# Worked Problems in Binding RecX: Mutations on a Three-Helix Minibinder

The target is the regulatory protein RecX from a Clostridia bacterium, possibly a single domain of it. RecX proteins are best known for regulating the recombinase RecA.

Target sequence: MNKEALSYALAVLAGRRYTTAQLEQKLKKRHYAEDTIGKVLAYCQERRYLDDYEFARLWVEDRIRLKPMGRWRLKQELGRKGVPLNLIERVLDELLPEERELDLAKQLLEEQMIKRAKKEAVPCKVFNYLIRRGFSRQTICRGAQQLGLSICNHDQT

The starting design is a 66-residue minibinder.

Starting binder sequence: SEFDALSPDEVEALEFRANEEVVERPGTPSPEQVEAARELFQYIIDHPERFPEQQRDFARANLAEL

This is the structural model for those sequences.
């Protein structure tokens, strides 16, 4: 194994958590051979210095606590970090199943309605805010219905 | 359109970037950034054959902020 490439990778990982794809890009920028990169990545995965599942799980947990988002946006954020789709889906099914996603949408709806002193109808700005947070139209509408709120019909195609 | 040559995944990446760097960023984006983001979001809205409903809803919600 190329010891210089491994030493570089370990130094990078000591600074913060990386996905496999992120470390791979750093190694490519250093112009290591593809075979060398593959061996370094496998070594780091075997030793649990790289763990895309754990990376994704911690990311989703952080978002649920600090910046509630729907599954669609979390999938986009994790995809940009290079987490494989199958791991993204597994983490989201575990931590943010449909009913928990609905509960987050309802929580956010309530907060936004109170902030804007609204009681009966969800303003277009609140609807759009939840859309940007990654909640589907269907989830927002179900959440609003369960809260006794009507949806403003400004989102026409 | 310049976006026609891009794959759906590439357009999606640009859309997410425009959201983060133009719509959600602190401060005021430049007029050039706003115009570029508006064109991208409008393209996504106008191509239901390429982009699913939720992605087009996302584009509409972002466009409404500009």
């Amino acid at each position: 194994m190329n010891k210089e490439a491994l030493s570089y990778a370990l130094a990078v990982l000591a600074g913060r958590r990386y996905t496999t794809a992120q470390l791979e890009q750093k190694l490519k920028k250093r112009h290591y051979a593809e075979d060398t990169i593959g061996k370094v990545l496998a070594y780091c995965q075997e030793r649990r210095y790289l763990d895309d599942y754990e990376f994704a799980r911690l990311w989703v947990e952080d978002r649920i606590r600090l910046k509630p988002m729907g599954r669609w946006r979390l999938k986009q954020e994790l995809g940009r970090k290079g987490v494989p789709l199958n791991l993204i889906e597994r983490v989201l099914d575990e931590l943010l199943p449909e009913e928990r996603e609905l509960d987050l949408a309802k929580q956010l709806l309530e907060e936004q309605m109170i902030k804007r002193a609204k009681k009966e109808a969800v303003p277009c700005k609140v609807f759009n805010y939840l859309i940007r947070r990654g909640f589907s139209r269907q989830t927002i509408c179900r959440g609003a219905q369960q809260l006794g709120l009507s949806i403003c019909n400004h989102d026409q195609t | 359109s310049e976006f026609d040559a891009l794959s759906p995944d590439e357009v999606e990446a640009l859309e997410f970037r425009a959201n983060e760097e133009v719509v959600e960023r602190p401060g005021t984006p430049s007029p050039e950034q706003v115009e570029a983001a508006r064109e991208l979001f409008q393209y996504i809205i106008d191509h239901p054959e390429r982009f699913p409903e939720q992605q087009r809803d996302f584009a509409r919600a972002n466009l409404a902020e500009l």

Structures and outcomes alike are computed, not measured: each verdict on binding is drawn from the interface of a predicted structure.

In the starting model, the binder lays helix 1 and helix 3 against the target, while helix 2 makes no listed contact. The target surface is rich in arginine, with W72 and I131 offering greasy patches. From helix 1, the binder's E12 hydrogen-bonds to Q76, F16 packs on Q76, N19 hydrogen-bonds to R73 and E20 forms a salt bridge with R80. In the loop that follows, E24 pairs with R132. From helix 3, Q54 and Q55 pack on W72, F58 and A61 pack around I131 and R132, D57 pairs with R137, and E65 with R132. Two binder arginines, R17 and R60, sit near target arginines of like charge.

Each candidate below is compared with the template, the best design so far.

## E15→A, E24→D, R25→G

Problem: A candidate carries E15→A in helix 1, with E24→D and R25→G in the loop after it. Is there any binding penalty from these mutations?

Solution: None, and no bonus either; predicted binding is about the same, and the template stays as it was. Binder residues 15 and 25 have no steady target contact before or after. D24 keeps the salt bridge with R132, as expected when one acid replaces another. E12 loses its contacts with Q76, while Q54 gains a hydrogen bond to the backbone of F135.

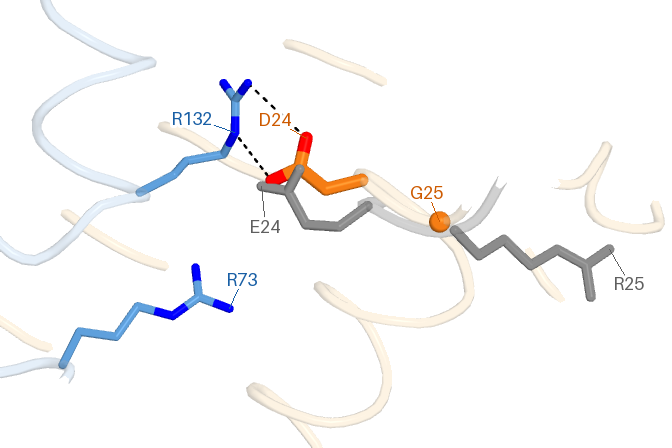
Close-up of E24→D and R25→G with target residues R73 and R132; the old side chain is gray, the new one orange and the target's residues blue. In every panel, a dashed line is a polar contact in that particular model; the text goes by what most predictions agree on, which may be fewer bonds.

## A13→N, F16→L, E24→D, Q55→P

Problem: This candidate combines A13→N and F16→L in helix 1, E24→D in the loop and Q55→P in helix 3. Are they likely to hurt the interaction with the target?

Solution: No, they should help, and by a large margin in the prediction. All four mutations enter the template. L16 now packs on R73, Q76, E77 and R80, where F16 reached only Q76, and N13 newly packs on R80. D24 keeps its salt bridge with R132, and P55 still packs on W72. E12 loses its contacts with Q76. The broader helix 1 contact probably contributes, though no mutation is tested alone.

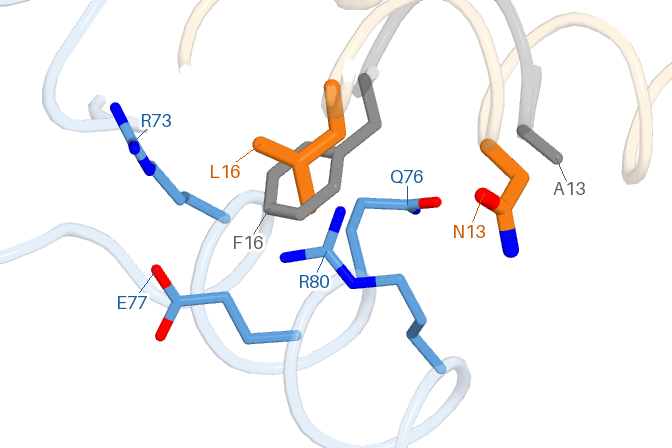
Close-up of F16→L and A13→N with target residues R73, Q76, E77 and R80.

## E12→L, F58→Q, R60→K, E65→D

Problem: Helix 1 receives E12→L, and helix 3 receives F58→Q, R60→K and E65→D. In terms of binding, is this candidate an improvement or a regression?

Solution: A regression, and a large one by prediction; the template is kept. F58 packs on W72 and R132, whereas Q58 only hydrogen-bonds to Q76. Losing that aromatic surface is a likely cause. L12 does gain packing on W72, and D65 keeps its salt bridge with R132. Lysine at 60 has no steady contact, but R60 had little to lose.

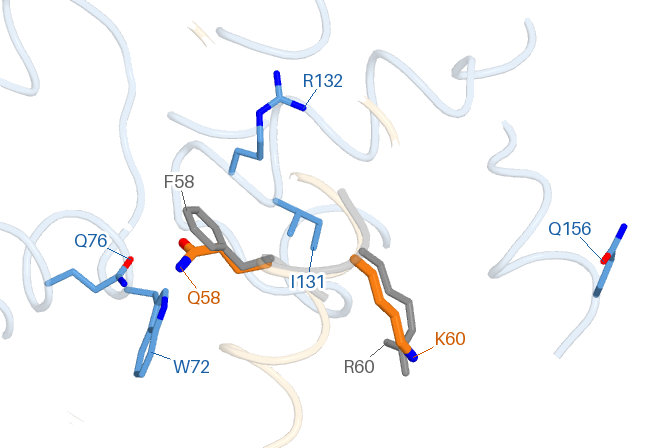
Close-up of F58→Q and R60→K with target residues W72, Q76, I131, R132 and Q156.

## E2→R, E12→M, E15→A

Problem: The mutations are E2→R near the binder's start, and E12→M and E15→A in helix 1. Does this candidate bind the target more tightly than the template does?

Solution: Yes, plainly more tightly, as modelled, and all three mutations join the template. E12 had only a slight contact with W72 and Q76; M12 packs on W72. Swapping a charged side chain for a greasy one beside tryptophan may well help. R2 has no steady target contact, and A15 gives up only a faint touch on W72, so the contacts assign them no clear part.

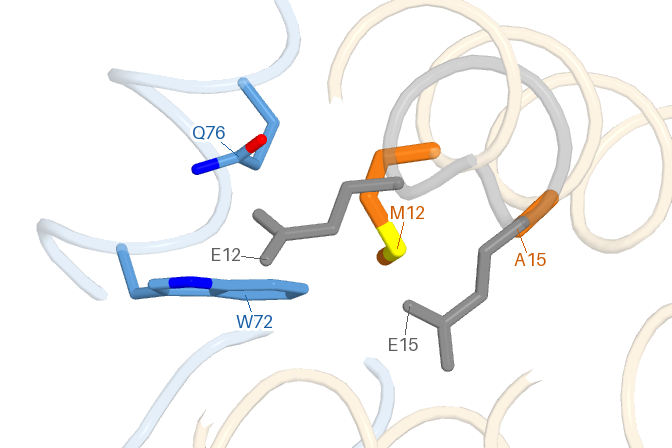
Close-up of E12→M and E15→A with target residues W72 and Q76.

## D24→E, Q54→N, F58→Y, E65→Y

Problem: The loop takes D24→E, and helix 3 takes Q54→N, F58→Y and E65→Y. Would these mutations strengthen how the binder grips the target?

Solution: No, the predicted grip weakens, and the template is unchanged. N54 still packs on W72 but loses both S136 and the hydrogen bond to the backbone of G134. E24 trades R132 for K67 and R73. Y65 packs on R132 but, being uncharged, cannot keep E65's salt bridges with K125 and R132, a probable cost. Y58 retains F58's contacts with W72 and R132.

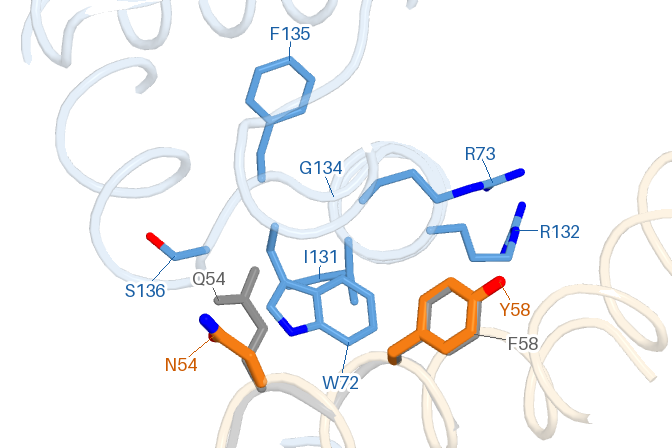
Close-up of F58→Y and Q54→N with target residues W72, R73, I131, R132, G134, F135 and S136.

## M12→F, E20→D, E65→D

Problem: Helix 1 is given M12→F and E20→D, and helix 3 E65→D. Does binding survive these mutations intact?

Solution: No, it is predicted to weaken, so the template stands. F12 packs on W72 and also Q76, but L16, itself unmutated, loses R73, E77 and R80. D20 leaves R80 for K67 and R73, and D65 keeps R132 but not K125. The acids are still acids, only shorter, so the lost reach may matter.

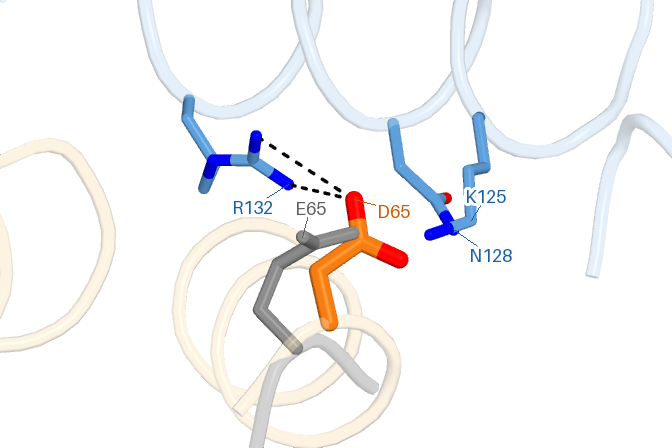
Close-up of E65→D with target residues K125, N128 and R132.

## L16→Y, E20→R, D57→N, E65→I

Problem: Helix 1 gets L16→Y and E20→R; helix 3 gets D57→N and E65→I. Is there any binding penalty from this set?

Solution: Yes, a heavy one by prediction, and the template remains. The model finds no dependable placement for this binder, so its new contacts cannot be read. In the template, E20 pairs with R80, D57 with R137, and E65 with K125 and R132. Removing three acids that face basic residues is a plausible reason, with L16's packing also at stake.

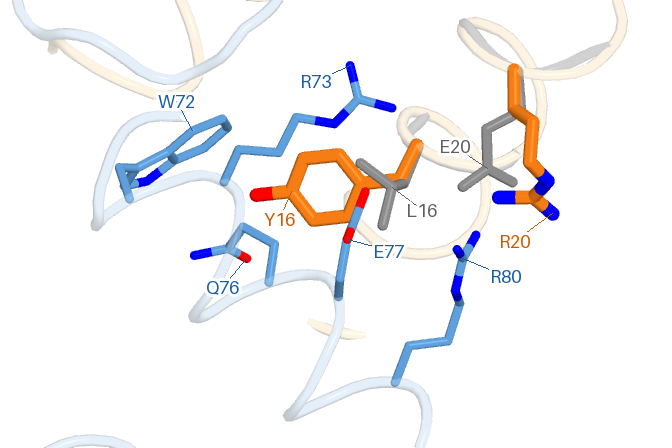
Close-up of L16→Y and E20→R, the variant laid onto the earlier design's pose, with target residues W72, R73, Q76, E77 and R80.

## N19→Q, E20→R, Q54→E, E65→N

Problem: The mutations are N19→Q and E20→R in helix 1, and Q54→E and E65→N in helix 3. Are they likely to hurt the interaction with the target?

Solution: Yes, severely, the prediction says; the template is retained. R20 now sits near R80 with the same charge, where E20 made a salt bridge, and this repulsion is a likely factor. E54 loses the hydrogen bond to G134's backbone, and N65 scarcely meets R132. Q19 keeps the hydrogen bond to R73.

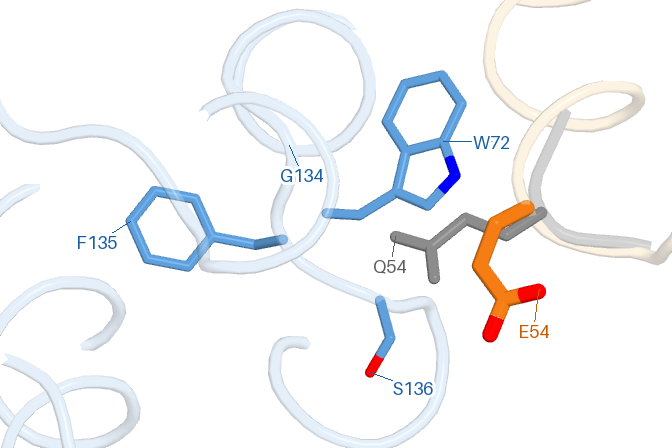
Close-up of Q54→E with target residues W72, G134, F135 and S136.

## N13→T, R25→G, Q33→E, L40→V

Problem: Here N13→T falls in helix 1, R25→G in the loop, and Q33→E and L40→V in helix 2. In terms of binding, is this candidate an improvement or a regression?

Solution: Neither; it is predicted to perform on par, and the template does not change. T13 packs on R80 just as N13 does. Positions 25, 33 and 40 have no steady target contact with either residue, which probably explains the small effect.

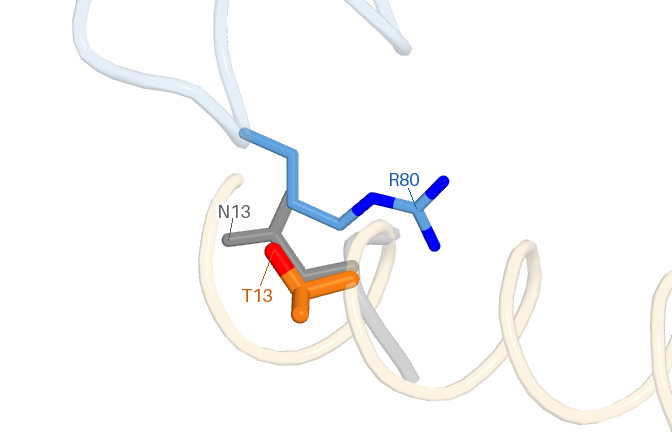
Close-up of N13→T with target residue R80.

## L16→F, Q54→A, F58→M

Problem: Helix 1 carries L16→F, and helix 3 carries Q54→A and F58→M. Does this candidate bind more tightly than the template?

Solution: No, far less tightly by prediction, and the template holds. F16 still packs widely, on W72, R73, Q76 and R80, so its own contacts show no obvious fault. A54 loses S136 and the bond to G134's backbone, as its small side chain cannot hydrogen-bond. M58 keeps W72 but loses R132, and E20 loses its salt bridge with R80.

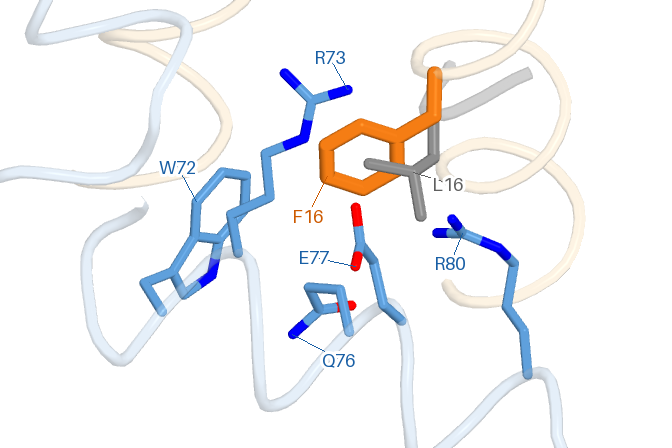
Close-up of L16→F with target residues W72, R73, Q76, E77 and R80.

## L16→Q, Q54→S, A64→T

Problem: The mutations are L16→Q in helix 1, and Q54→S and A64→T in helix 3. Would they strengthen the binder's grip?

Solution: No, the grip is expected to weaken, and the template stays. Q16 hydrogen-bonds to the backbone of Q76 and E77 but no longer packs on R73 or R80. S54 keeps W72 and loses S136 and G134; its shorter side chain may simply fall short. Residue 64 only grazes N128 either way.

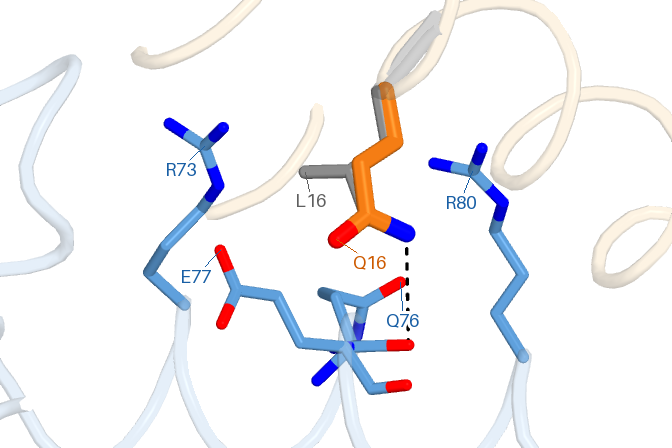
Close-up of L16→Q with target residues R73, Q76, E77 and R80.

## N19→Y, Q54→L, P55→W

Problem: N19→Y is in helix 1; Q54→L and P55→W are in helix 3. Does binding survive intact?

Solution: No, it weakens greatly in the prediction, and the template is kept. The binder moves to another part of the target: Y19 packs on S7 and A11, L54 on L13, A14 and Y49, and W55 on A14. The template's contacts with R73, W72 and G134 at these positions are gone. Three greasier side chains may favor this less polar patch.

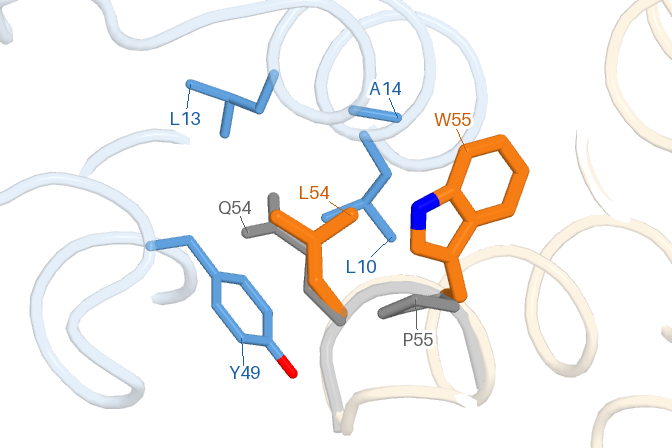
Close-up of Q54→L and P55→W, the old binder laid onto the new pose, with target residues L10, L13, A14 and Y49.

## N13→S, L16→G, N62→F, E65→M

Problem: Helix 1 takes N13→S and L16→G, and helix 3 takes N62→F and E65→M. Is there any binding penalty?

Solution: Yes, a large predicted one, leaving the template in place. Glycine has no side chain to pack, so G16 keeps only a faint touch on R80, a likely loss. S13 and F62 also weaken their contacts, with R80 and R132. M65 packs on R132 without a salt bridge, and D24 swaps R132 for R73.

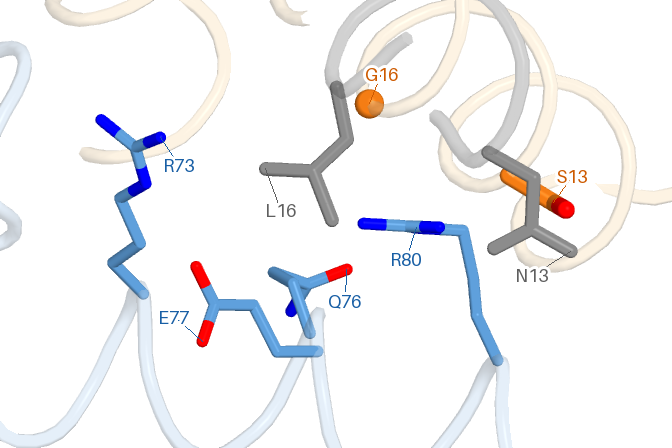
Close-up of L16→G and N13→S with target residues R73, Q76, E77 and R80.

## N19→T, Q54→F, N62→L, E65→Q

Problem: The candidate has N19→T in helix 1, and Q54→F, N62→L and E65→Q in helix 3. Are these likely to hurt the interaction?

Solution: Yes, badly, according to the prediction; the template is unchanged. No reliable pose emerges, so the new contacts are unknown. At stake are N19's hydrogen bond to R73, Q54's to G134's backbone, N62's packing on R132 and E65's salt bridges. Phenylalanine cannot replace Q54's side-chain hydrogen bond, which may be part of the trouble.

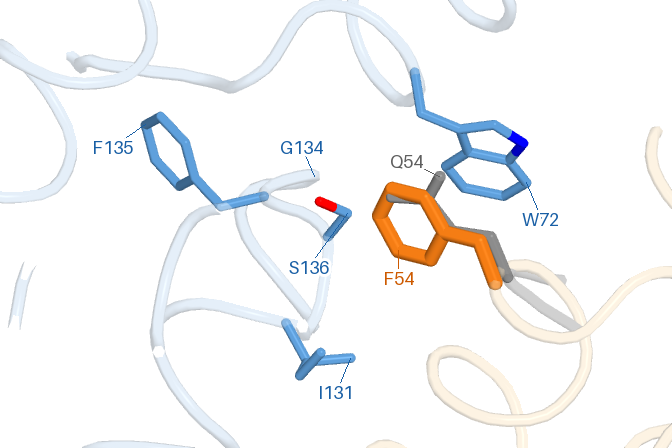
Close-up of Q54→F with target residues W72, I131, G134, F135 and S136.

## N13→W, N19→W, D57→W, N62→E

Problem: Tryptophan enters helix 1 through N13→W and N19→W and helix 3 through D57→W, alongside N62→E. In terms of binding, is this an improvement or a regression?

Solution: A regression, predicted to be large, so the template stays. Contacts actually multiply: W57 packs on F127, I131, R137, D155, Q156 and T157, and E62 adds a salt bridge with R132. But W57 loses D57's salt bridge with R137, W19 loses the hydrogen bond to R73, and D24 shifts from R132 to K67. Bulk perhaps does not repay the lost polar pairing.

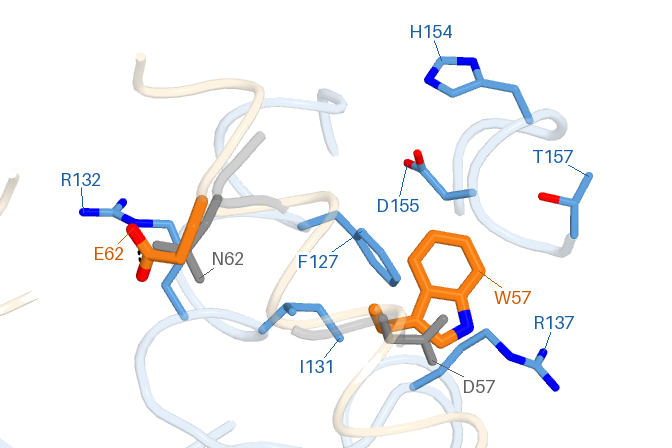
Close-up of D57→W and N62→E with target residues F127, I131, R132, R137, H154, D155 and T157.

## N13→P, L16→F, F58→Y, A61→V

Problem: Helix 1 receives N13→P and L16→F; helix 3 receives F58→Y and A61→V. Does this candidate bind more tightly than the template?

Solution: No, much less tightly, as computed, and the template persists. P13 loses R80, and F16 gains W72 but gives up E77 and R80. Y58 and V61 keep their predecessors' contacts. Proline fits poorly inside a helix, which may add to the damage; the contacts alone do not account for its size.

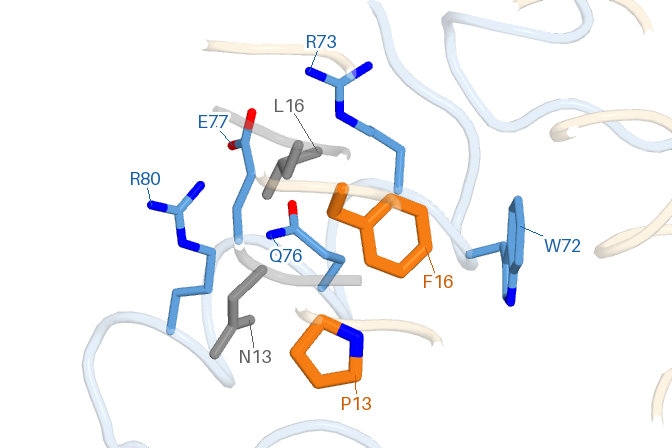
Close-up of L16→F and N13→P with target residues W72, R73, Q76, E77 and R80.

## L16→Q, V23→Y, D24→E, A64→N

Problem: L16→Q and V23→Y lie in helix 1, D24→E in the loop and A64→N in helix 3. Would they strengthen the grip?

Solution: No, they are predicted to weaken it, and the template is retained. Q16 packs only on Q76, probably because a polar side chain replaces leucine's greasy one. E24 turns from R132 to K67 and R73, and N19 loses its hydrogen bond to R73. Y23 does pack on R132, without rescuing the candidate.

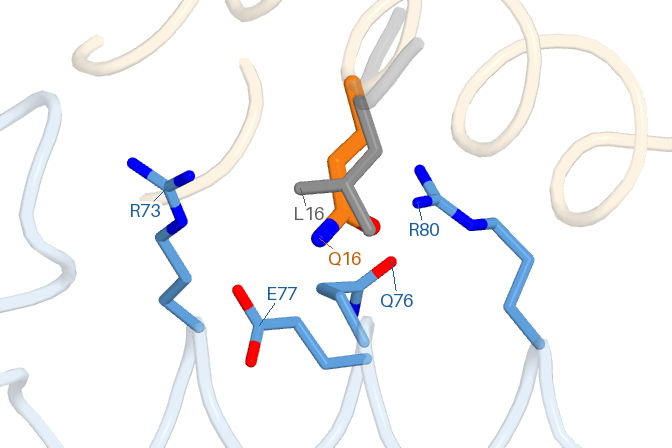
Close-up of L16→Q with target residues R73, Q76, E77 and R80.

## N13→Q, Q54→L, D57→Y, E65→D

Problem: The mutations are N13→Q in helix 1, and Q54→L, D57→Y and E65→D in helix 3. Does binding survive intact?

Solution: No, it is predicted to weaken greatly, and the template stands. L54 still packs on W72 and S136 but loses the hydrogen bond to G134's backbone. Y57 packs on I131 and R137 without the salt bridge. Q13 and D65 keep their contacts, so the lost polar interactions at 54 and 57 are the likelier cause.

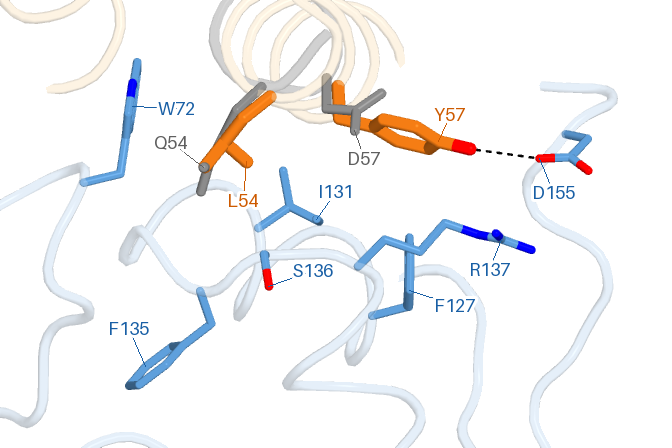
Close-up of Q54→L and D57→Y with target residues W72, F127, I131, F135, S136, R137 and D155.

## The final design

The best predicted binder is the template formed by E2→R, E12→M, A13→N, E15→A, F16→L, E24→D and Q55→P, ranked far above the starting design.

Final binder sequence: SRFDALSPDEVMNLALRANEEVVDRPGTPSPEQVEAARELFQYIIDHPERFPEQPRDFARANLAEL

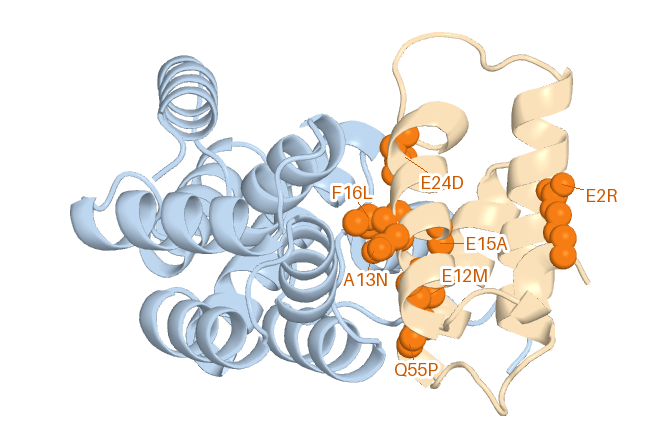
The whole final complex, with the target pale blue, the binder pale orange and the side chains that differ from the start as orange spheres.

## What this target wants from a binder

Every candidate carries several mutations, so these lessons are what the predictions favor, not isolated effects.

In helix 1, they favor leucine at 16, packing among R73, Q76, E77 and R80; tyrosine, phenylalanine, glutamine and glycine there all appear in weaker candidates. Methionine at 12 suits W72. Asparagine at 19 pairs with R73, and every set replacing it does much worse. Position 13 is more tolerant: threonine keeps the contact with R80 at no predicted cost.

The arginine-rich surface calls for acids: glutamate at 20 for R80, aspartate at 24 for R132, aspartate at 57 for R137, and glutamate at 65 for K125 and R132. Even swaps between the two acids can redirect a contact, though at 65 aspartate sometimes keeps them all. Avoid arginine at 20.

In helix 3, glutamine at 54 packs on W72 and S136 while bonding to G134's backbone; all six replacements tried lose that bond, and all sit in weaker candidates. Phenylalanine at 58 serves W72 and R132. Tyrosine preserves those contacts, but its effect is never isolated. Above all, avoid trading well-placed polar pairs for sheer greasy bulk: more contact does not guarantee better predicted binding.